The target was the bacterial ribonuclease VapC: MKHLLDTHVAVWWLTDDRRLTRAHARVLERAERSGTPVGLSAISLWEIAKLVERRRIELDQTIDESLAELEAHPGFAVLPLSARIAVESTRLGARFPSDPVDQIIAATARCHALTLLTVDERIIESGAVAVG

The starting binder was a nanobody, numbered sequentially along its chain: DVQLVESGGGVVQPGGSLRLSCVASGYKFPFKYMGWYRQAPGKEREKVAHIFFRLFQSYADSAKGRFTISRDESKNTVYLQMNSLRPEDTAAYYCRAARKFWTKQYWGQGTLVTVSS

Here is the predicted structure of the unmutated complex.
Amino acid sequence: MKHLLDTHVAVWWLTDDRRLTRAHARVLERAERSGTPVGLSAISLWEIAKLVERRRIELDQTIDESLAELEAHPGFAVLPLSARIAVESTRLGARFPSDPVDQIIAATARCHALTLLTVDERIIESGAVAVG
Amino acid sequence: DVQLVESGGGVVQPGGSLRLSCVASGYKFPFKYMGWYRQAPGKEREKVAHIFFRLFQSYADSAKGRFTISRDESKNTVYLQMNSLRPEDTAAYYCRAARKFWTKQYWGQGTLVTVSS
């Protein structure tokens, strides 16, 4: 496992949204071809559930079915919050964005030595996490 | 236009085997997610087996060890090999496909499997 998706990249990939960059699409295609699982933070599952609840995204299946299928599929690795990750999320530096979800996602990537797929320039410019 | 056509259903005795096929056609090929569902009379439709990406497979507990999902990309076809069939496997079997995990889901019309003495 080499990559962690931020929530937006995960949603764009899984819904075939045109906002997914060509560079990220190629990374995900390589993971597919090699049989390498792609990581997600458990907090991203919560964010996706909130997006569906608020009708910001629409799925052909219920949110229960959609997330259960994602969690059960061996192509994905859902990474839980841990004490180590919680502490690391407070150590990303003063320039890292203040959003708690972004902090947890970046700390998850750090603790698992994963490259974060994100388009958020503030996260990228922070230098706090390896980005792809 | 996307079409999924199932075949291979029929009547078999308990302990028998069947191989289901689903041929996909259309301009949005290949599908990243392909799988099989079944629905017995009076029951909810349930998952049987799925294949995602090229290498990742998932099975319902009721199918593990007896059923095998596979695909032939050159024929745009997904298969379900069903062995050691039981009366409780009697159902209409439906093919499902999607371009990505959360895109539009396409369904076939179904093929009937009857397992009886």
């Amino acid at each position: 496992m080499k990559h962690l998706l931020d929530t937006h990249v995960a949603v764009w990939w899984l819904t075939d949204d045109r906002r997914l960059t060509r560079a990220h699409a190629r990374v995900l295609e390589r993971a597919e071809r090699s049989g390498t699982p792609v990581g997600l933070s458990a907090i991203s599952l919560w964010e996706i559930a909130k997006l569906v609840e608020r009708r910001r995204i629409e799925l052909d299946q219920t949110i229960d079915e959609s997330l259960a299928e994602l969690e059960a599929h061996p192509g994905f690795a859902v990474l839980p919050l841990s004490a180590r990750i919680a502490v690391e999320s407070t150590r990303l530096g003063a320039r890292f964005p203040s959003d708690p979800v972004d902090q947890i996602i970046a700390a998850t990537a750090r603790c698992h030595a994963l490259t974060l797929l994100t388009v958020d320039e503030r996260i990228i410019e922070s230098g706090a996490v390896a980005v792809g | 236009d996307v079409q999924l056509v199932e075949s291979g259903g029929g009547v078999v005795q308990p302990g028998g085997s069947l191989r289901l096929s689903c041929v996909a056609s259309g301009y949005k090929f290949p599908f990243k997610y392909m799988g099989w569902y079944r629905q017995a009379p009076g029951k909810e439709r349930e998952k049987v087996a799925h294949i995602f990406f090229r290498l990742f497979q998932s099975y319902a507990d009721s199918a593990k060890g007896r059923f095998t999902i596979s695909r032939d990309e050159s024929k745009n076809t997904v298969y379900l090999q069903m062995n050691s069939l039981r009366p409780e496997d009697t159902a209409a079997y439906y093919c499902r496909a999607a371009r990505k995990f959360w895109t539009k889901q396409y369904w076939g019309q179904g093929t009937l499997v009857t397992v009886s003495s």

All structures here were modeled, and every effect on binding is a prediction drawn from them.

The first variant combined R96L and W102Y in CDR3, and predicted binding worsened greatly. R96 had formed a salt bridge with target E69 and a hydrogen bond to Q61, while W102 had lain against a largely hydrophobic patch including target L14, L59 and L70. The variant could not be placed reliably, and the damage could not be assigned to either replacement.

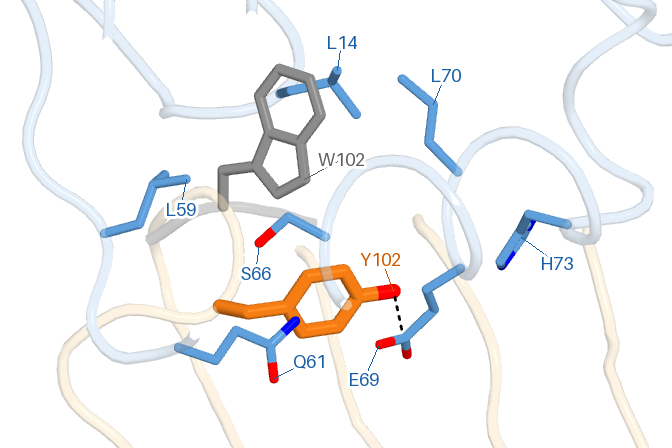
W102Y near target L14, L59 and L70, with the old side chain gray, the new one orange and target residues blue. Each close-up shows one of several predicted models, with close polar atoms joined by dashes; the text goes by what most predictions agree on, which may be fewer bonds.

Swapping in K104L, also in CDR3, gave a weaker predicted binder. The lysine had only grazed target D60, and the variant's position on the target was uncertain. Losing a positive charge near that aspartate may have mattered, but so slight a contact explained little.

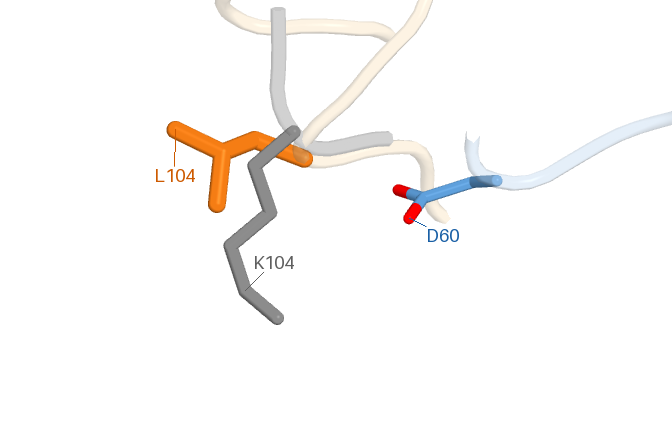
K104L beside target D60.

Compared with the running best, the binder carrying F52Y and F56M in CDR2 showed a predicted gain in affinity. Y52 kept the contact with target H73 and added P74. M56 retained target P74 and G75, trading G35 and H73 for E32, and binder F53 picked up target R33. The pair may have fitted these surfaces better, and both replacements were carried forward.

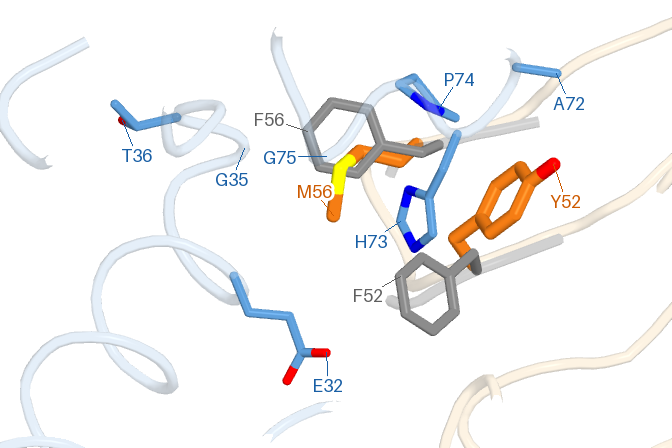
F52Y and F56M with target E32, G35, H73, P74 and G75.

The R96V variant looked like a worse binder than the running best in the model. Valine, short and uncharged, kept neither the salt bridge to target E69 nor the hydrogen bond to Q61, suggesting that the site needed arginine's reach and charge.

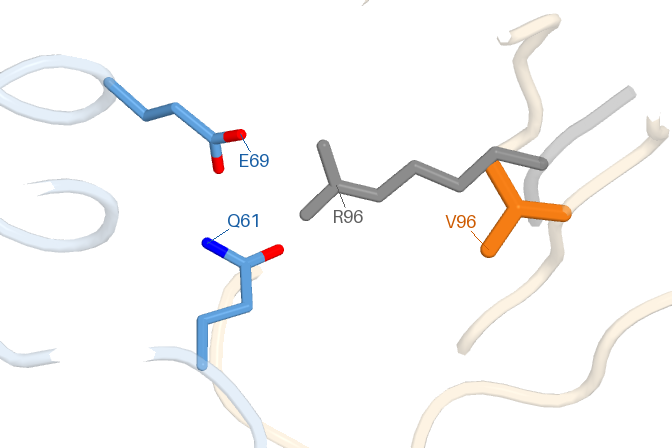
R96V with target Q61 and E69.

Predicted affinity after R99V in CDR3 stood about level with that of the running best, which was retained. The salt bridge to target D16 disappeared, and valine made no lasting contact. This ion pair was apparently dispensable, perhaps because binder K100 also lay against D16.

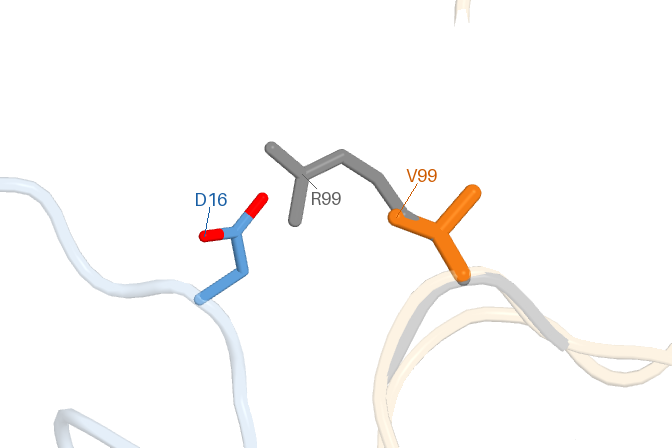
R99V beside target D16.

Together, K100G and Q105N in CDR3 compromised predicted affinity. Glycine gave up the lysine's packing on target D16, while asparagine kept the backbone hydrogen bond to target D60 but not the packing there. Binder K32, F53 and R96 also lost contacts, so the disturbance seemed to spread beyond the replaced residues.

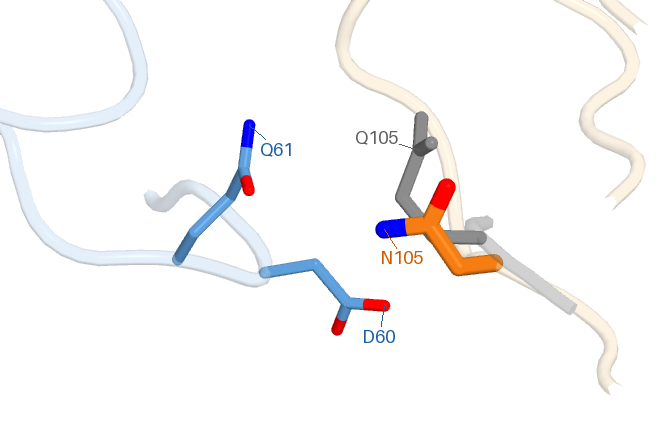
Q105N with target D60 and Q61.

With F101A in CDR3, computed binding held steady, and the running best stayed. Phenylalanine had packed against target L14, E69, L70 and H73, whereas alanine only brushed that area. Binder W102 gained a hydrogen bond to the backbone of target S66, which may have offset the loss.

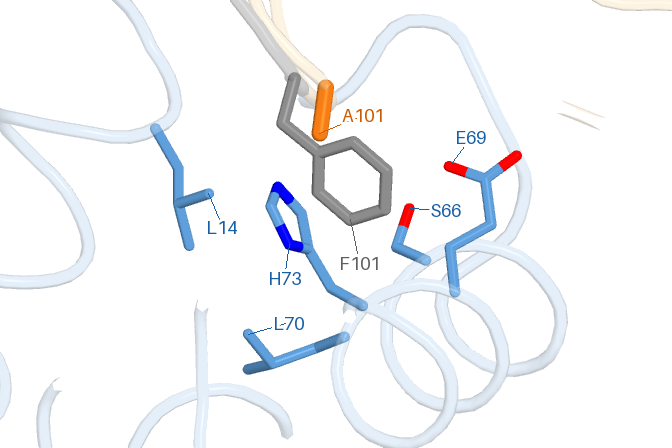
F101A among target L14, E69, L70 and H73.

Introducing F101Y and W102T left a far weaker predicted binder, with no dependable binding geometry. Tyrosine added a hydroxyl beside target leucines, and small, polar threonine could hardly cover the patch that tryptophan had occupied. The tryptophan's removal was the likelier cause, though the pairing left this unproven.

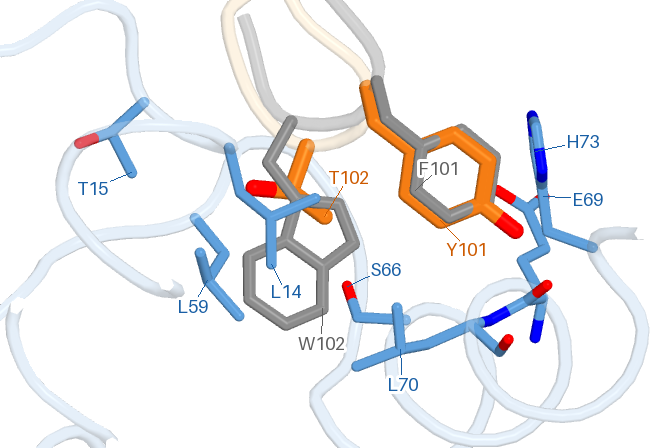
F101Y and W102T with target L14, L59, L70 and H73.

Relative to the running best, the binder with Y52A and F53H showed essentially no change in predicted affinity, and neither replacement was kept. Alanine lost target P74 and scarcely reached H73, while histidine held target R33 but released E32. Large hydrophobic rings at these CDR2 positions therefore seemed optional.

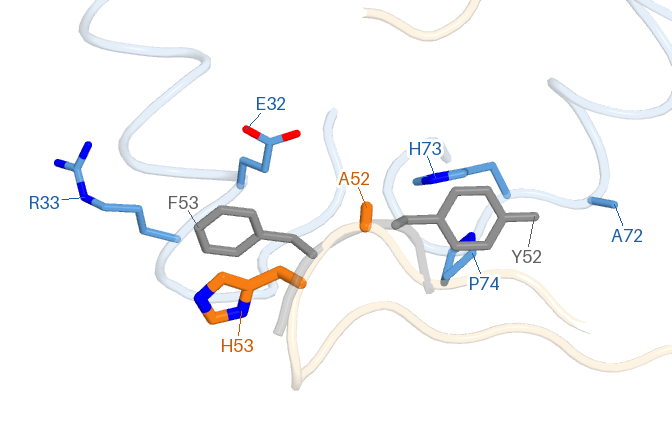
Y52A and F53H with target E32, R33, H73 and P74.

The variant pairing Y33V in CDR1 with R96W was modeled as a worse binder than the running best. Y33 had rested on target H73, and R96 had engaged target Q61 and E69, but neither new residue held a stable contact. As with valine at binder position 96, a neutral side chain could not supply the salt bridge, although Y33V may have shared the blame.

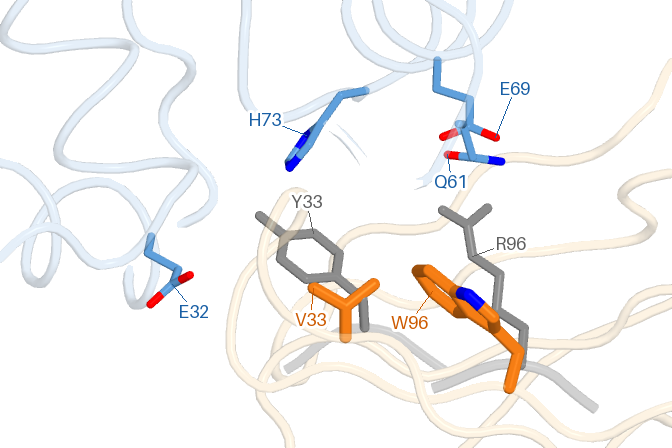
Y33V and R96W with target Q61, E69 and H73.

After Y52R and M56I, expected affinity fell far below that of the running best. The old residues had covered the target's H73 to G75 loop, and the model found no convincing arrangement for the variant. Since alanine had been tolerated at binder position 52, lost packing there seemed an insufficient explanation. Arginine's charge or isoleucine's branching may have suited the surface poorly.

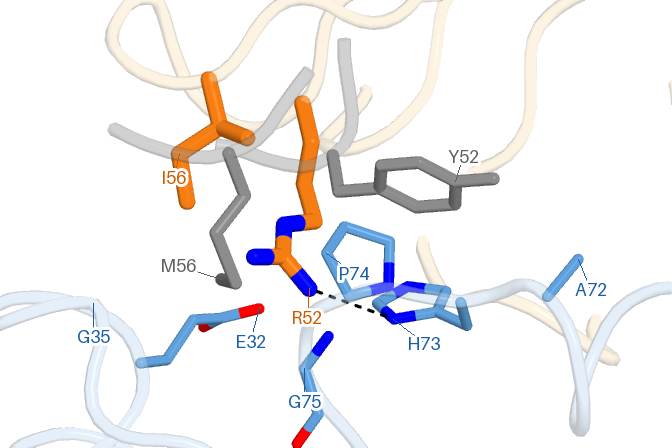
Y52R and M56I with target E32, H73, P74 and G75.

The K32Y and T103Y replacements, in CDR1 and CDR3, severely reduced predicted affinity and left the binder's placement unresolved. The first removed the charge that paired with target E32, and the second put a bulky ring where threonine had fitted against target T15. Either lost attraction or crowding could have been responsible.

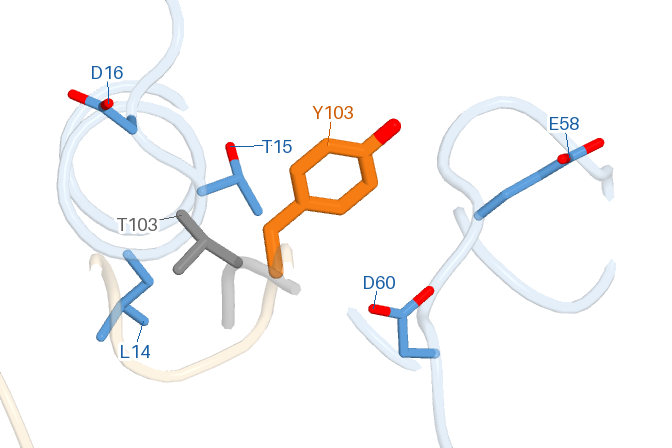
T103Y near target L14, T15 and D16.

With K32R alone, predicted binding improved. Arginine preserved the salt bridge to target E32, and binder K100 gained one to target D16. The guanidinium group, with its longer reach and broader hydrogen bonding, may have met the glutamate more comfortably. This variant became the running best.

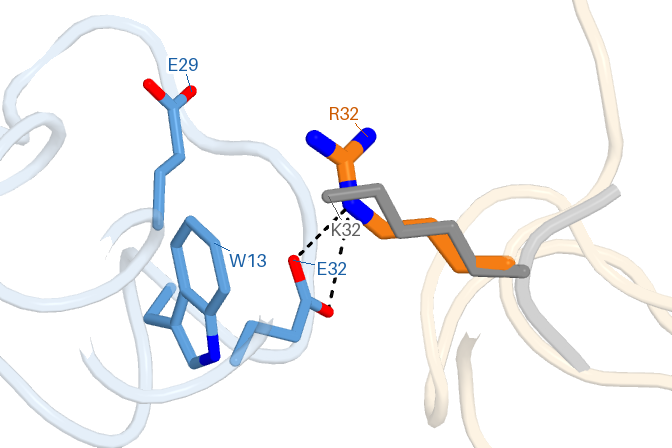
K32R with target W13, E29 and E32.

Adding M56F and F101L produced a stronger predicted binder. The restored phenylalanine left target E32, kept G35, P74 and G75, and extended to T36 and P37, plausibly because a flat ring suited these glycine- and proline-containing loops. L101 touched the same target residues as F101 had. Binder K100 gained packing on target L14, while R99 and Q105 each lost a contact. Both replacements were carried forward, their separate contributions unknown.

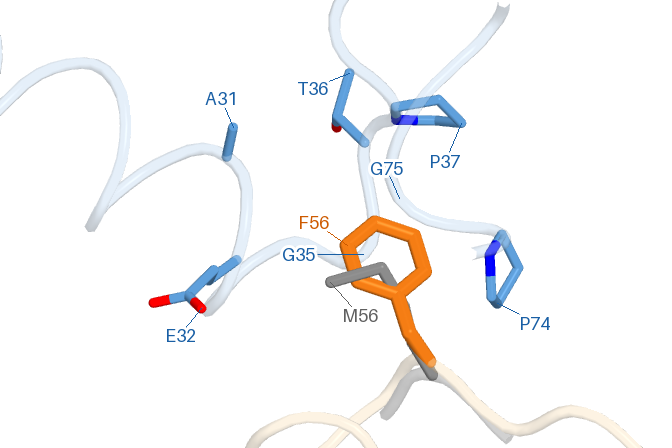
M56F with target G35, T36, P37, P74 and G75.

Against this running best, the binder carrying R96P showed a loss of computed affinity. The salt bridge to target E69 vanished, and binder L101 slipped off target L70. Proline may have distorted CDR3, but the missing charge was common to every replacement tried at this position.

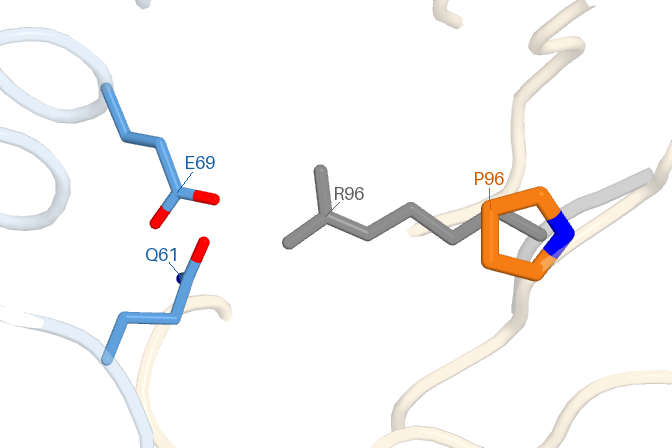
R96P with target Q61 and E69.

The variant with W102F and T103A appeared in the model to bind less well than the running best. Phenylalanine kept the backbone hydrogen bond to target L14 and most of the packing, but lost target L67 and, lacking the indole NH, the hydrogen bond to the S66 backbone. Alanine exchanged packing on target T15 for a backbone hydrogen bond to L14.

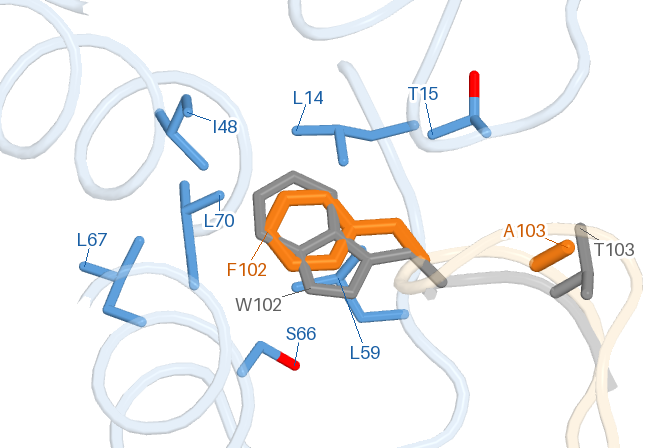
W102F and T103A with target L14, T15, S66, L67 and L70.

With F53G and W102F, predicted affinity remained about level with the running best, and the pair was not adopted. Glycine hardly met target E32, and F102 lost target L67, L70 and the S66 hydrogen bond. However, binder Y52 gained a hydrogen bond to target E69, and binder R54 and L55 settled against target R33. Either these contacts compensated, or W102F cost little and T103A had driven the previous loss.

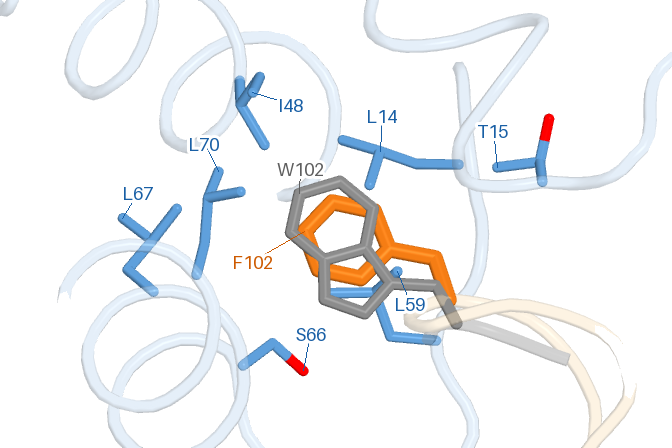
W102F with target L14, I48, L59, S66, L67 and L70.

The K100A replacement lowered predicted affinity. Lysine had packed along target W13, L14 and D16, hydrogen bonded to the W13 backbone and formed a salt bridge with D16. Alanine made only glancing contact, and new packing by binder R32 and R99 apparently did not make up the difference.

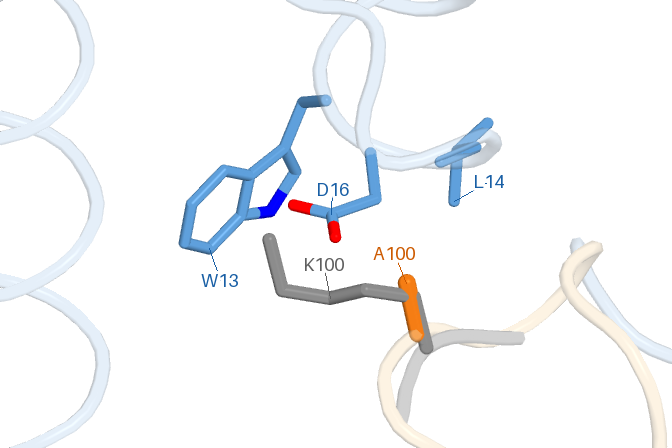
K100A with target W13, L14 and D16.

The best design overall carried K32R, F52Y and F101L, and was predicted to bind far better than the start, with a confidently modeled interface.

Its sequence was: DVQLVESGGGVVQPGGSLRLSCVASGYKFPFRYMGWYRQAPGKEREKVAHIYFRLFQSYADSAKGRFTISRDESKNTVYLQMNSLRPEDTAAYYCRAARKLWTKQYWGQGTLVTVSS

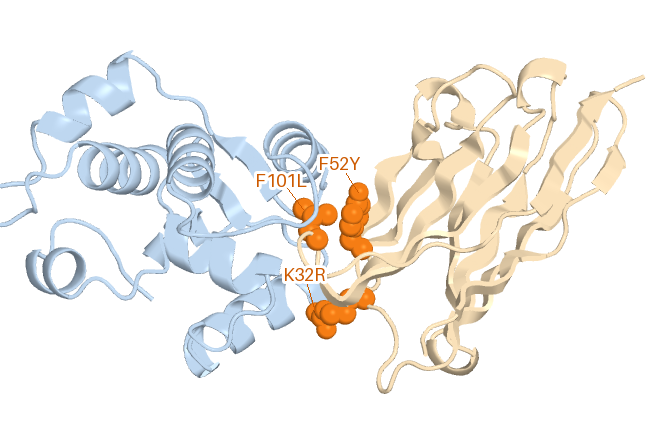
The final complex, with the target pale blue, the binder pale orange and side chains differing from the start as orange spheres.

The predictions favored long, positively charged binder side chains facing the target's acidic residues: R32 for E32, R96 for E69 and K100 for D16, with R99 dispensable. They also favored a large aromatic residue at binder position 102, most safely tryptophan, against the patch around target L14, L59 and L70. In the best design, binder Y52 and F56 covered the target loops around G35 and P74, and L101 lay beside target L70 and H73, although positions 52, 53 and 101 tolerated smaller residues.

The models argued against removing the charge at binder positions 96, 100 or 104. Less certainly, because these were tried only in pairs, they disfavored tyrosine or threonine at 102, tyrosine at 32 or 103, and arginine at 52 with isoleucine at 56.